# Fitting a helical minibinder to an archaeal agmatinase

The surface this binder covers on agmatinase from Archaeoglobi is mostly loop, with short pieces of helix and strand. It mixes aromatic, polar and charged side chains.

Target sequence: MHIDSFFACSNSNFEEAEFIIFGIPFDATQSFKPGSRFAPTAIREASWNLENYSLFFDFNLDFARICDAGNVNVDGGFDRILKNVEDFLGGIDLSKQVPIALGGEHTITYAILKALSLKIDLGEICYVVFDAHFDLRDEFDDSKFNHACTTRRIFELGVGDIVQIGVRSGTKEERIFAEENGIKFFYSWQNFDEVLGEVRKIVKDNPIYLSVDMDVFDPAFAPGVSTPEPFGLNPVVMLRFFEEFSDKVLALDIVEVVPDREGITPMLSAKLIFEFIASRKIKR

Starting binder, 90 residues: DDDDIERAVYEFSREVKRLQKEFMRSLKSGEDSEEAYDKFEEQYQELLAEFKKFADENGNDEAFEIAELQEPEMDNFLEFIKNFIKNRDQ

Computed backbone of the complex, before any changes:
Amino acid sequence: MHIDSFFACSNSNFEEAEFIIFGIPFDATQSFKPGSRFAPTAIREASWNLENYSLFFDFNLDFARICDAGNVNVDGGFDRILKNVEDFLGGIDLSKQVPIALGGEHTITYAILKALSLKIDLGEICYVVFDAHFDLRDEFDDSKFNHACTTRRIFELGVGDIVQIGVRSGTKEERIFAEENGIKFFYSWQNFDEVLGEVRKIVKDNPIYLSVDMDVFDPAFAPGVSTPEPFGLNPVVMLRFFEEFSDKVLALDIVEVVPDREGITPMLSAKLIFEFIASRKIKR
Amino acid sequence: DDDDIERAVYEFSREVKRLQKEFMRSLKSGEDSEEAYDKFEEQYQELLAEFKKFADENGNDEAFEIAELQEPEMDNFLEFIKNFIKNRDQ
Repeated sequence: MHIDSFFACSNSNFEEAEFIIFGIPFDATQSFKPGSRFAPTAIREASWNLENYSLFFDFNLDFARICDAGNVNVDGGFDRILKNVEDFLGGIDLSKQVPIALGGEHTITYAILKALSLKIDLGEICYVVFDAHFDLRDEFDDSKFNHACTTRRIFELGVGDIVQIGVRSGTKEERIFAEENGIKFFYSWQNFDEVLGEVRKIVKDNPIYLSVDMDVFDPAFAPGVSTPEPFGLNPVVMLRFFEEFSDKVLALDIVEVVPDREGITPMLSAKLIFEFIASRKIKR
Repeated sequence: DDDDIERAVYEFSREVKRLQKEFMRSLKSGEDSEEAYDKFEEQYQELLAEFKKFADENGNDEAFEIAELQEPEMDNFLEFIKNFIKNRDQ
């Protein structure tokens, strides 16, 4: 796979890295505004415009061992992507390394979790997803493997808990499915301090797979997304989430970025990755 | 002094980031990737040599030992750069 740049502050080979950044530029099922295949490049380019120092966490990123491993090959459709992600993640030591995936559409999260199921017991994992949408449809556009179905497929993988944060769009059927199946969800209009408290009770001491669908943020902060939805979150809440939970996050992905002309959403995405790494380093 | 060593490591790391940005600008401007890599590698080796010289001239055995341990870190870094160029050209 071709890559034009690497994520800023990358400085380590794969084997010795604490954080492994990799791209999955797949967007074949996006329906409204496709283009998330360009996000890994845009996020990498934006990262070079950031300071290497986190003011919030008081940490210099030059002291984290970060590897940008390039992109997974996305040619040949979703079944091929499943295999290629499996092969890539097979080389990661989760006891020492945190994979950080640059999507792509949200379907890539399923591919990553399925690959991780070969290495860890997903029943021990809390899947925490920041997303404006439930993504609990059984099918969309005659496919079970569509971005609108991703959390439904992840539920079927048997993760221990599912926590959806920032929801503000979906069908009554999706809400009822979540309620009937013990999927926890929190609307974007709920008080975030209260949401954080409830998430703490659910997560406890369990590891987190963290997925950040960038459409969770209000379009005023993250306009470069496939399916923008008003009444969204302020990204500052992520600093508080990282402060509380980053030491429990075993893997992170950033998904659904469709690069805006002004580079706002790629810049926010790169900044979130910087702050996650910083928070993880100060907690260890 | 540990503070002097920490400051020297910090400055070295900042200069490496500057070289990375120059490397990326060269690639974006259409310069040959092999030439850009060779320039980057040469500049990196010069920075490393300056860091080692600083440690030696200040008579700090700990700083000198840290400077000598940079060879594996340099190999790690240069392998990352080589892999980047390989993936870019596919």

All structures and outcomes here come from computer modelling, and real binding may differ. Each trial makes substitutions in the best binder so far, the parent sequence. The starting binder has no reliable docked position, so its contacts are unknown.

## Trial 1

What should changing lysine 21 to glutamate, in helix 1, and phenylalanine 80 to aspartate, in helix 3, do to binding?

Prediction: Probably weaken it. Neither version docks reliably, so contacts cannot explain why.

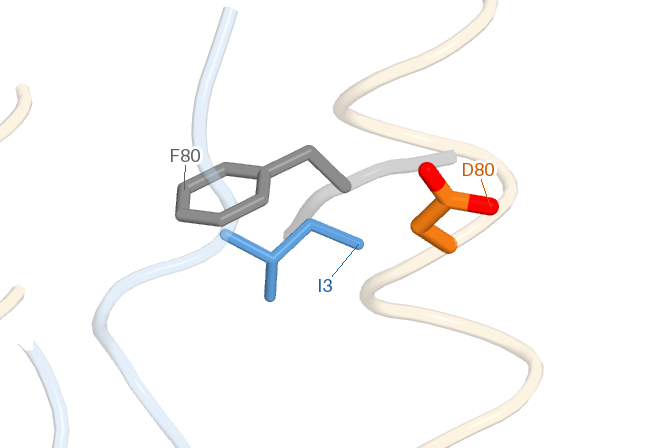
Phenylalanine 80 to aspartate near target Ile3, old binder overlaid on the new pose, with the old side chain gray, the new orange and target residues blue. Dashes in these pictures mark polar contacts in a single prediction; the text follows the consensus of the predictions, so the two can differ.

## Trial 2

Does phenylalanine 84 to methionine, in helix 3, make binding tighter, looser or the same?

Prediction: Looser. A flexible chain replaces a rigid ring, but the placement remains too uncertain to interpret.

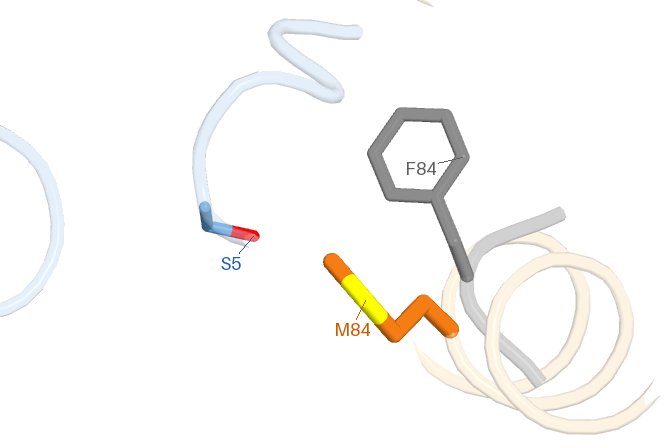
Phenylalanine 84 to methionine near target Ser5, old binder overlaid on the new pose.

## Trial 3

How does phenylalanine 84 to lysine compare with the parent sequence?

Prediction: It binds more weakly. Positive charge here brings no dependable interface either.

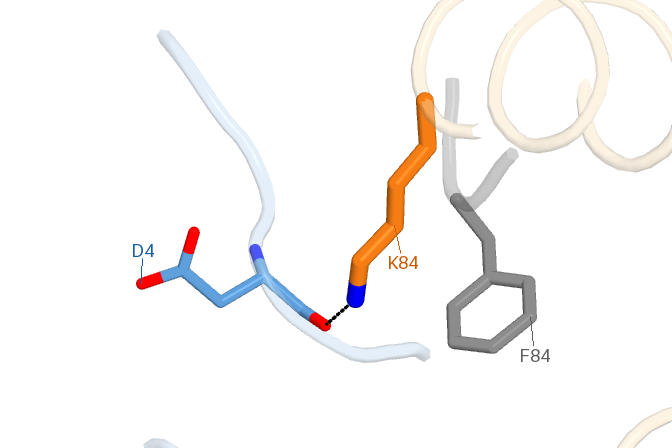
Phenylalanine 84 to lysine near target Asp4, old binder overlaid on the new pose.

## Trial 4

Do lysine 28 to asparagine, in helix 1, and phenylalanine 80 to methionine make a stronger binder?

Prediction: No, weaker. Docking stays unresolved, leaving the cause open.

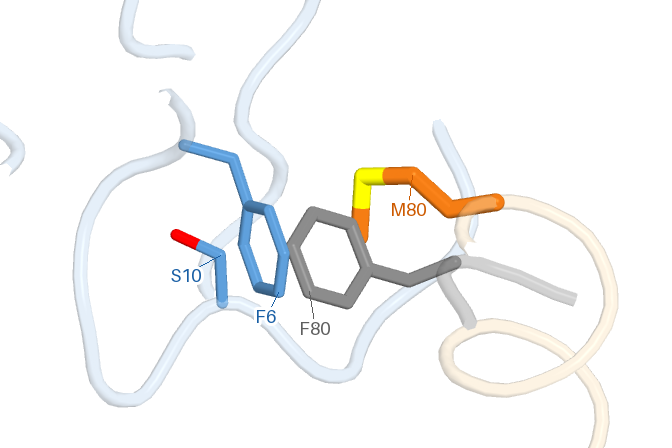
Phenylalanine 80 to methionine near target Phe6 and Ser10, old binder overlaid on the new pose.

## Trial 5

Is binding better or worse with asparagine 76 to glycine, in helix 3, plus phenylalanine 84 to methionine?

Prediction: Worse. Glycine tends to destabilize helices, though there is no trustworthy pose to support that explanation.

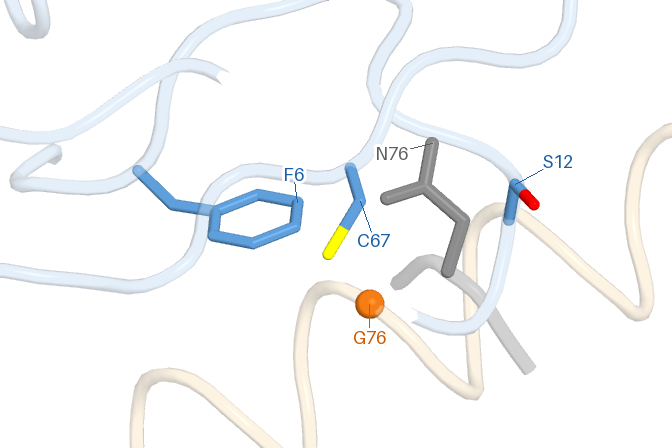
Asparagine 76 to glycine near target Phe6, Ser12 and Cys67, old binder overlaid on the new pose.

## Trial 6

What does glutamine 20 to lysine, in helix 1, do to affinity?

Prediction: It raises it. A credible pose emerges, with binder Lys20 against target Trp48. A long, positively charged chain probably suits that electron-rich ring. This variant becomes the parent sequence.

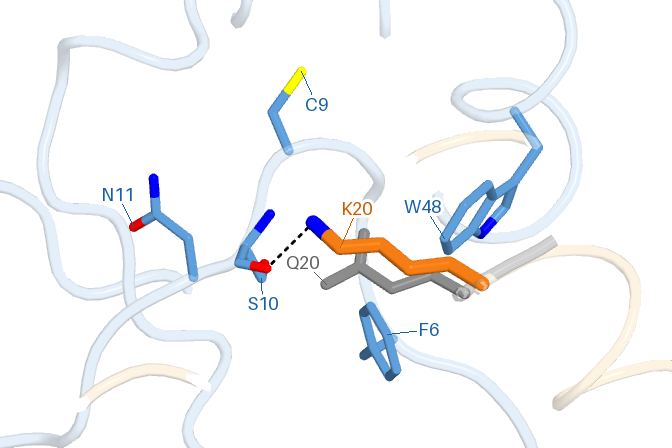
Glutamine 20 to lysine, with target Phe6, Ser10 and Trp48.

## Trial 7

Binder Lys21 rests on target Trp48 and hydrogen-bonds to its backbone. Binder Asn76 hydrogen-bonds to target Ser12, Asn13 and Glu16, while binder Asn87 grazes target His2. What should we expect from lysine 21 to phenylalanine, asparagine 76 to leucine and asparagine 87 to isoleucine?

Prediction: Probably weaker binding. The pose becomes unreliable. None of the new side chains can hydrogen-bond, a plausible cause, though their effects cannot be separated.

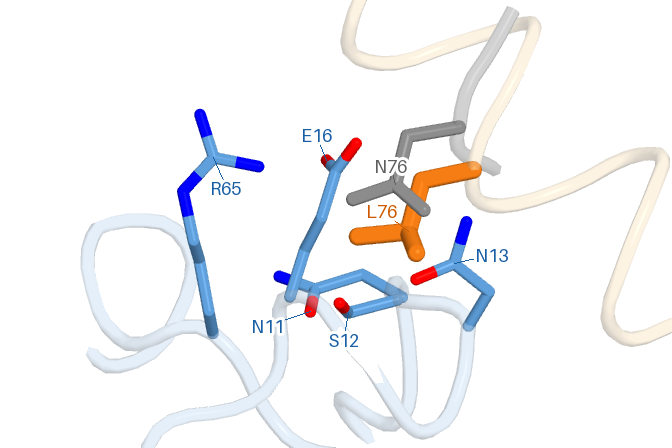
Asparagine 76 to leucine near target Ser12, Asn13 and Glu16, variant overlaid on the earlier pose.

## Trial 8

In helix 3, binder Glu73 forms a salt bridge with target Arg65, and binder Phe84 covers target Ile3 through Phe6. What is the verdict on glutamate 73 to glutamine with phenylalanine 84 to methionine?

Prediction: Looser binding. Docking again turns uncertain. Losing a charge pair and a broad ring together may be too much for this interface.

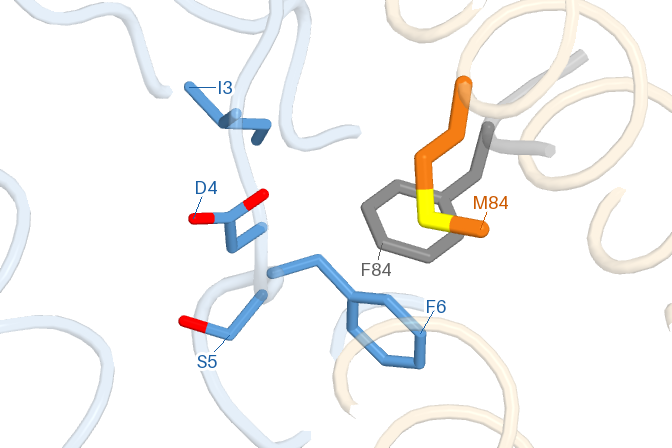
Phenylalanine 84 to methionine near target Ile3 through Phe6, variant overlaid on the earlier pose.

## Trial 9

Binder Gln70, in helix 3, has no lasting contact, while Glu73 pairs with target Arg65. How does glutamine 70 to phenylalanine with glutamate 73 to glutamine compare with the parent sequence?

Prediction: It binds more tightly. Binder Phe70 and Leu69 now meet target Phe63, while binder Gln73 only brushes target Asn11 and Asp62. The hydrophobic packing may outweigh the lost salt bridge. Both substitutions are kept.

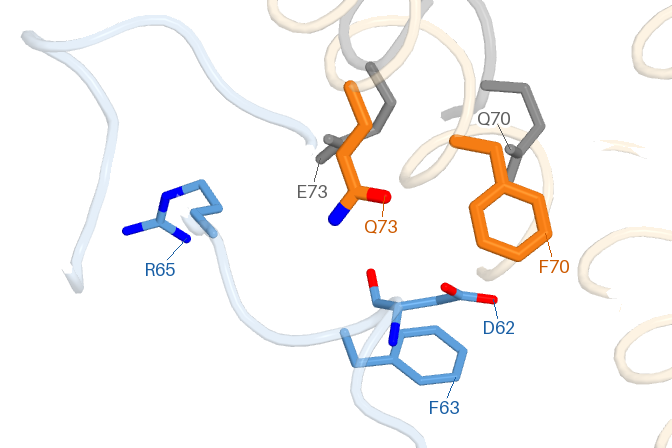
Glutamate 73 to glutamine and glutamine 70 to phenylalanine, with target Asp62, Phe63 and Arg65.

## Trial 10

Binder Lys17, in helix 1, lies against target Trp48 and hydrogen-bonds to Asn52 and the Leu50 backbone. Binder Phe70 touches target Phe63. Do lysine 17 to serine and phenylalanine 70 to proline give a stronger binder?

Prediction: No, weaker. Neither replacement holds a contact. Serine is probably too short, and proline both removes the aromatic ring and may distort the helix.

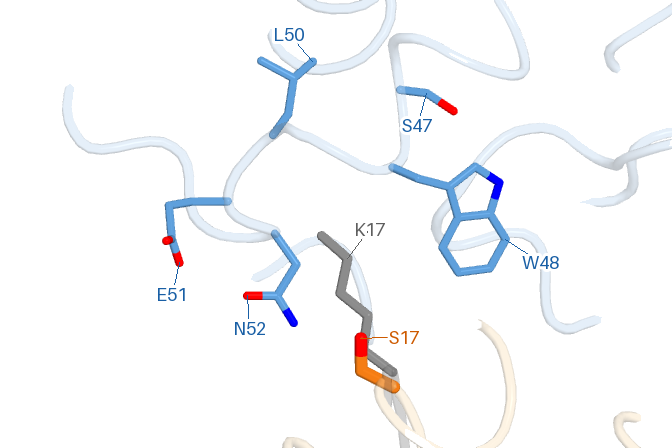
Lysine 17 to serine, with target Trp48, Leu50 and Asn52.

## Trial 11

Binder Leu69, in helix 3, touches target Phe63, and binder Phe84 spans target Ile3 through Phe6. Is binding better or worse with leucine 69 to tryptophan and phenylalanine 84 to methionine?

Prediction: Far better. Binder Trp69 packs against target Phe63 and Arg65 and hydrogen-bonds to the Asp62 backbone, while binder Met84 touches only target Ile3. Tryptophan's broad ring and NH donor offer a plausible explanation, but the substitution is not tested alone. Both carry forward.

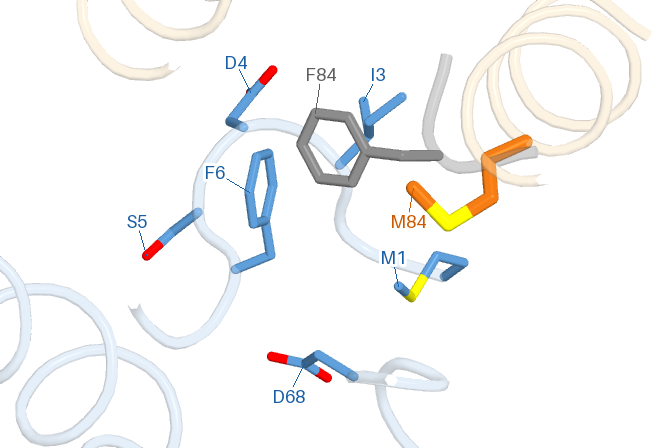
Phenylalanine 84 to methionine, with target Ile3 through Phe6.

## Trial 12

Binder Val9, in helix 1, touches target Phe63, and binder Trp69 engages target Asp62, Phe63 and Arg65. What do valine 9 to tyrosine and tryptophan 69 to leucine do to affinity?

Prediction: They lower it sharply. Binder Leu69 retains only target Phe63, and binder Tyr9 leaves that ring, hydrogen-bonding to target Asp62. This fits an important role for tryptophan, although tyrosine may share the blame.

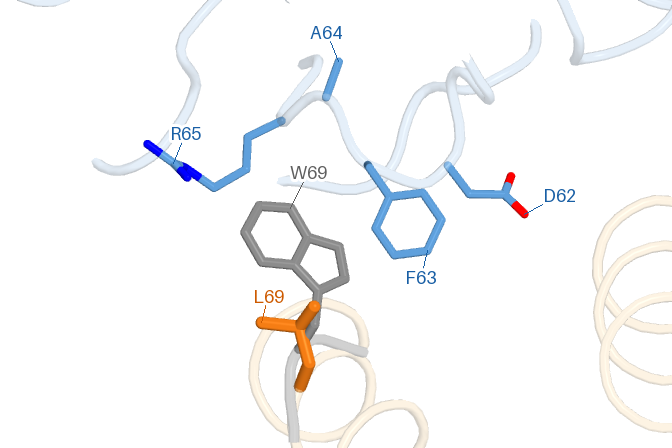
Tryptophan 69 to leucine, with target Asp62 through Arg65.

## Trial 13

Binder Val9 sits against target Phe63, while binder Pro72, in helix 3, has no regular partner. What should valine 9 to isoleucine and proline 72 to lysine do to binding?

Prediction: Probably strengthen it. Binder Ile9 keeps the contact, and binder Lys72 forms a salt bridge with target Glu16. Removing proline may also steady the helix. Both join the parent sequence.

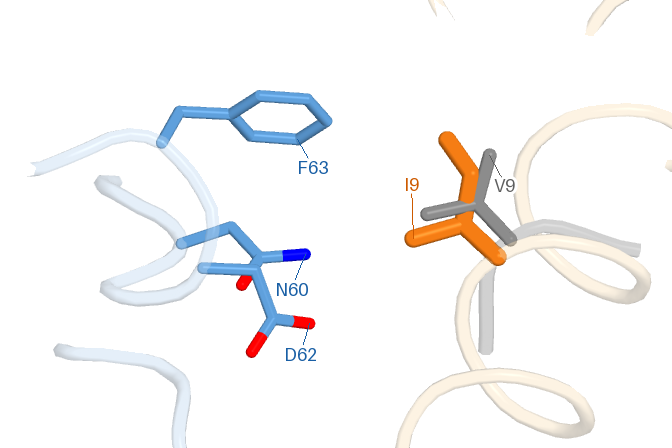
Valine 9 to isoleucine, with target Asn60, Asp62 and Phe63.

## Trial 14

Binder Lys20 contacts target Phe6 and Trp48 and hydrogen-bonds to the Ser10 backbone. Is binding tighter, looser or the same with lysine 20 to aspartate?

Prediction: Much looser. Only the contact with target Phe6 survives, and binder Lys17 also loses a hydrogen bond to the target's Trp48 backbone. Short, negative aspartate likely lacks the reach, charge and hydrogen-bond donor this spot favors.

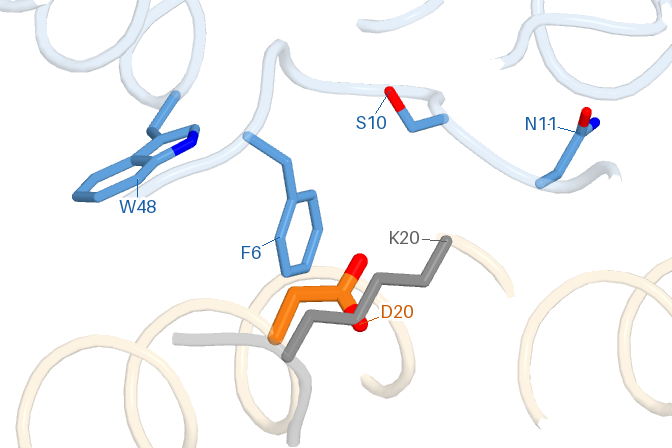
Lysine 20 to aspartate, with target Phe6, Ser10 and Trp48.

## Trial 15

Binder Asp1, in the terminal loop, makes no consistent contact. How does aspartate 1 to glycine compare with the parent sequence?

Prediction: It binds about equally, and the parent stays. Glycine finds no partner either. The bridge from binder Lys72 to target Glu16 disappears, suggesting it contributes little.

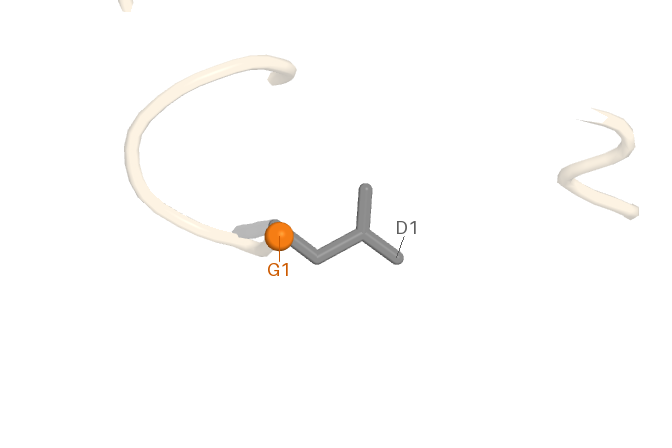
Aspartate 1 to glycine, with no target residue close enough to draw.

## Trial 16

Binder Leu27 in helix 1 and Glu42 in helix 2 lack stable contacts, while Ile66 in helix 3 touches target Phe63. Do leucine 27 to tryptophan, glutamate 42 to alanine and isoleucine 66 to valine make a stronger binder?

Prediction: Yes, stronger. Binder Trp27 hydrogen-bonds to the target's Ile3 backbone and leans on Asp4. Binder Val66 keeps its partner, Ala42 has none, and Lys72 loses its salt bridge. Tryptophan's reach may explain the gain, though it is not isolated. All three are kept.

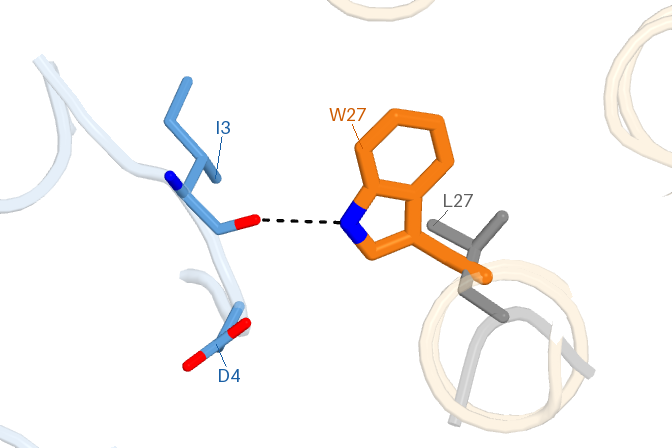
Leucine 27 to tryptophan, with target Ile3 and Asp4.

## What this target wants

The best design comes from trial 16, with a confidently modelled interface and far better predicted binding than the start.

Final binder: DDDDIERAIYEFSREVKRLKKEFMRSWKSGEDSEEAYDKFEAQYQELLAEFKKFADENGNDEAFEVAEWFEKQMDNFLEFIKNMIKNRDQ

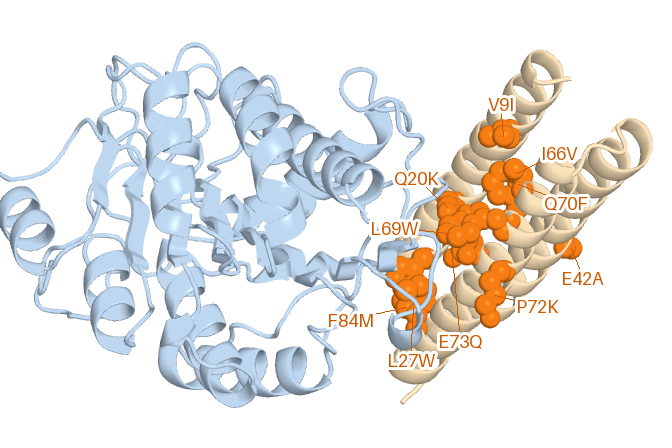
The final complex, target pale blue and binder pale orange, with side chains that differ from the start as orange spheres.

Around target Trp48, the predictions favor long, positive side chains: binder Lys17, Lys20 and Lys21, with Met24 packing alongside and Lys28 pairing with target Glu45. The evidence is clearest for Lys20, which is tested alone.

Around target Phe63, they favor a hydrophobic cluster of binder Ile9, Val66, Trp69 and Phe70. Near the target's N-terminus, binder Trp27, Phe80 and Met84 supply bulky packing. Both tryptophans also hydrogen-bond to target backbone. Polar binder Asn76 and Glu79 meet target Asn13, and binder Ser13 hydrogen-bonds to target Asn52 and Asp62.

The predictions argue against aspartate at binder position 20. More tentatively, since these changes come in groups, they disfavor shrinking Lys17 or Trp69, putting proline at 70, and making positions 21 and 76 hydrophobic. Context matters too: Gln73 and Met84 each appear in both gains and losses, so one combined trial cannot settle a substitution's worth.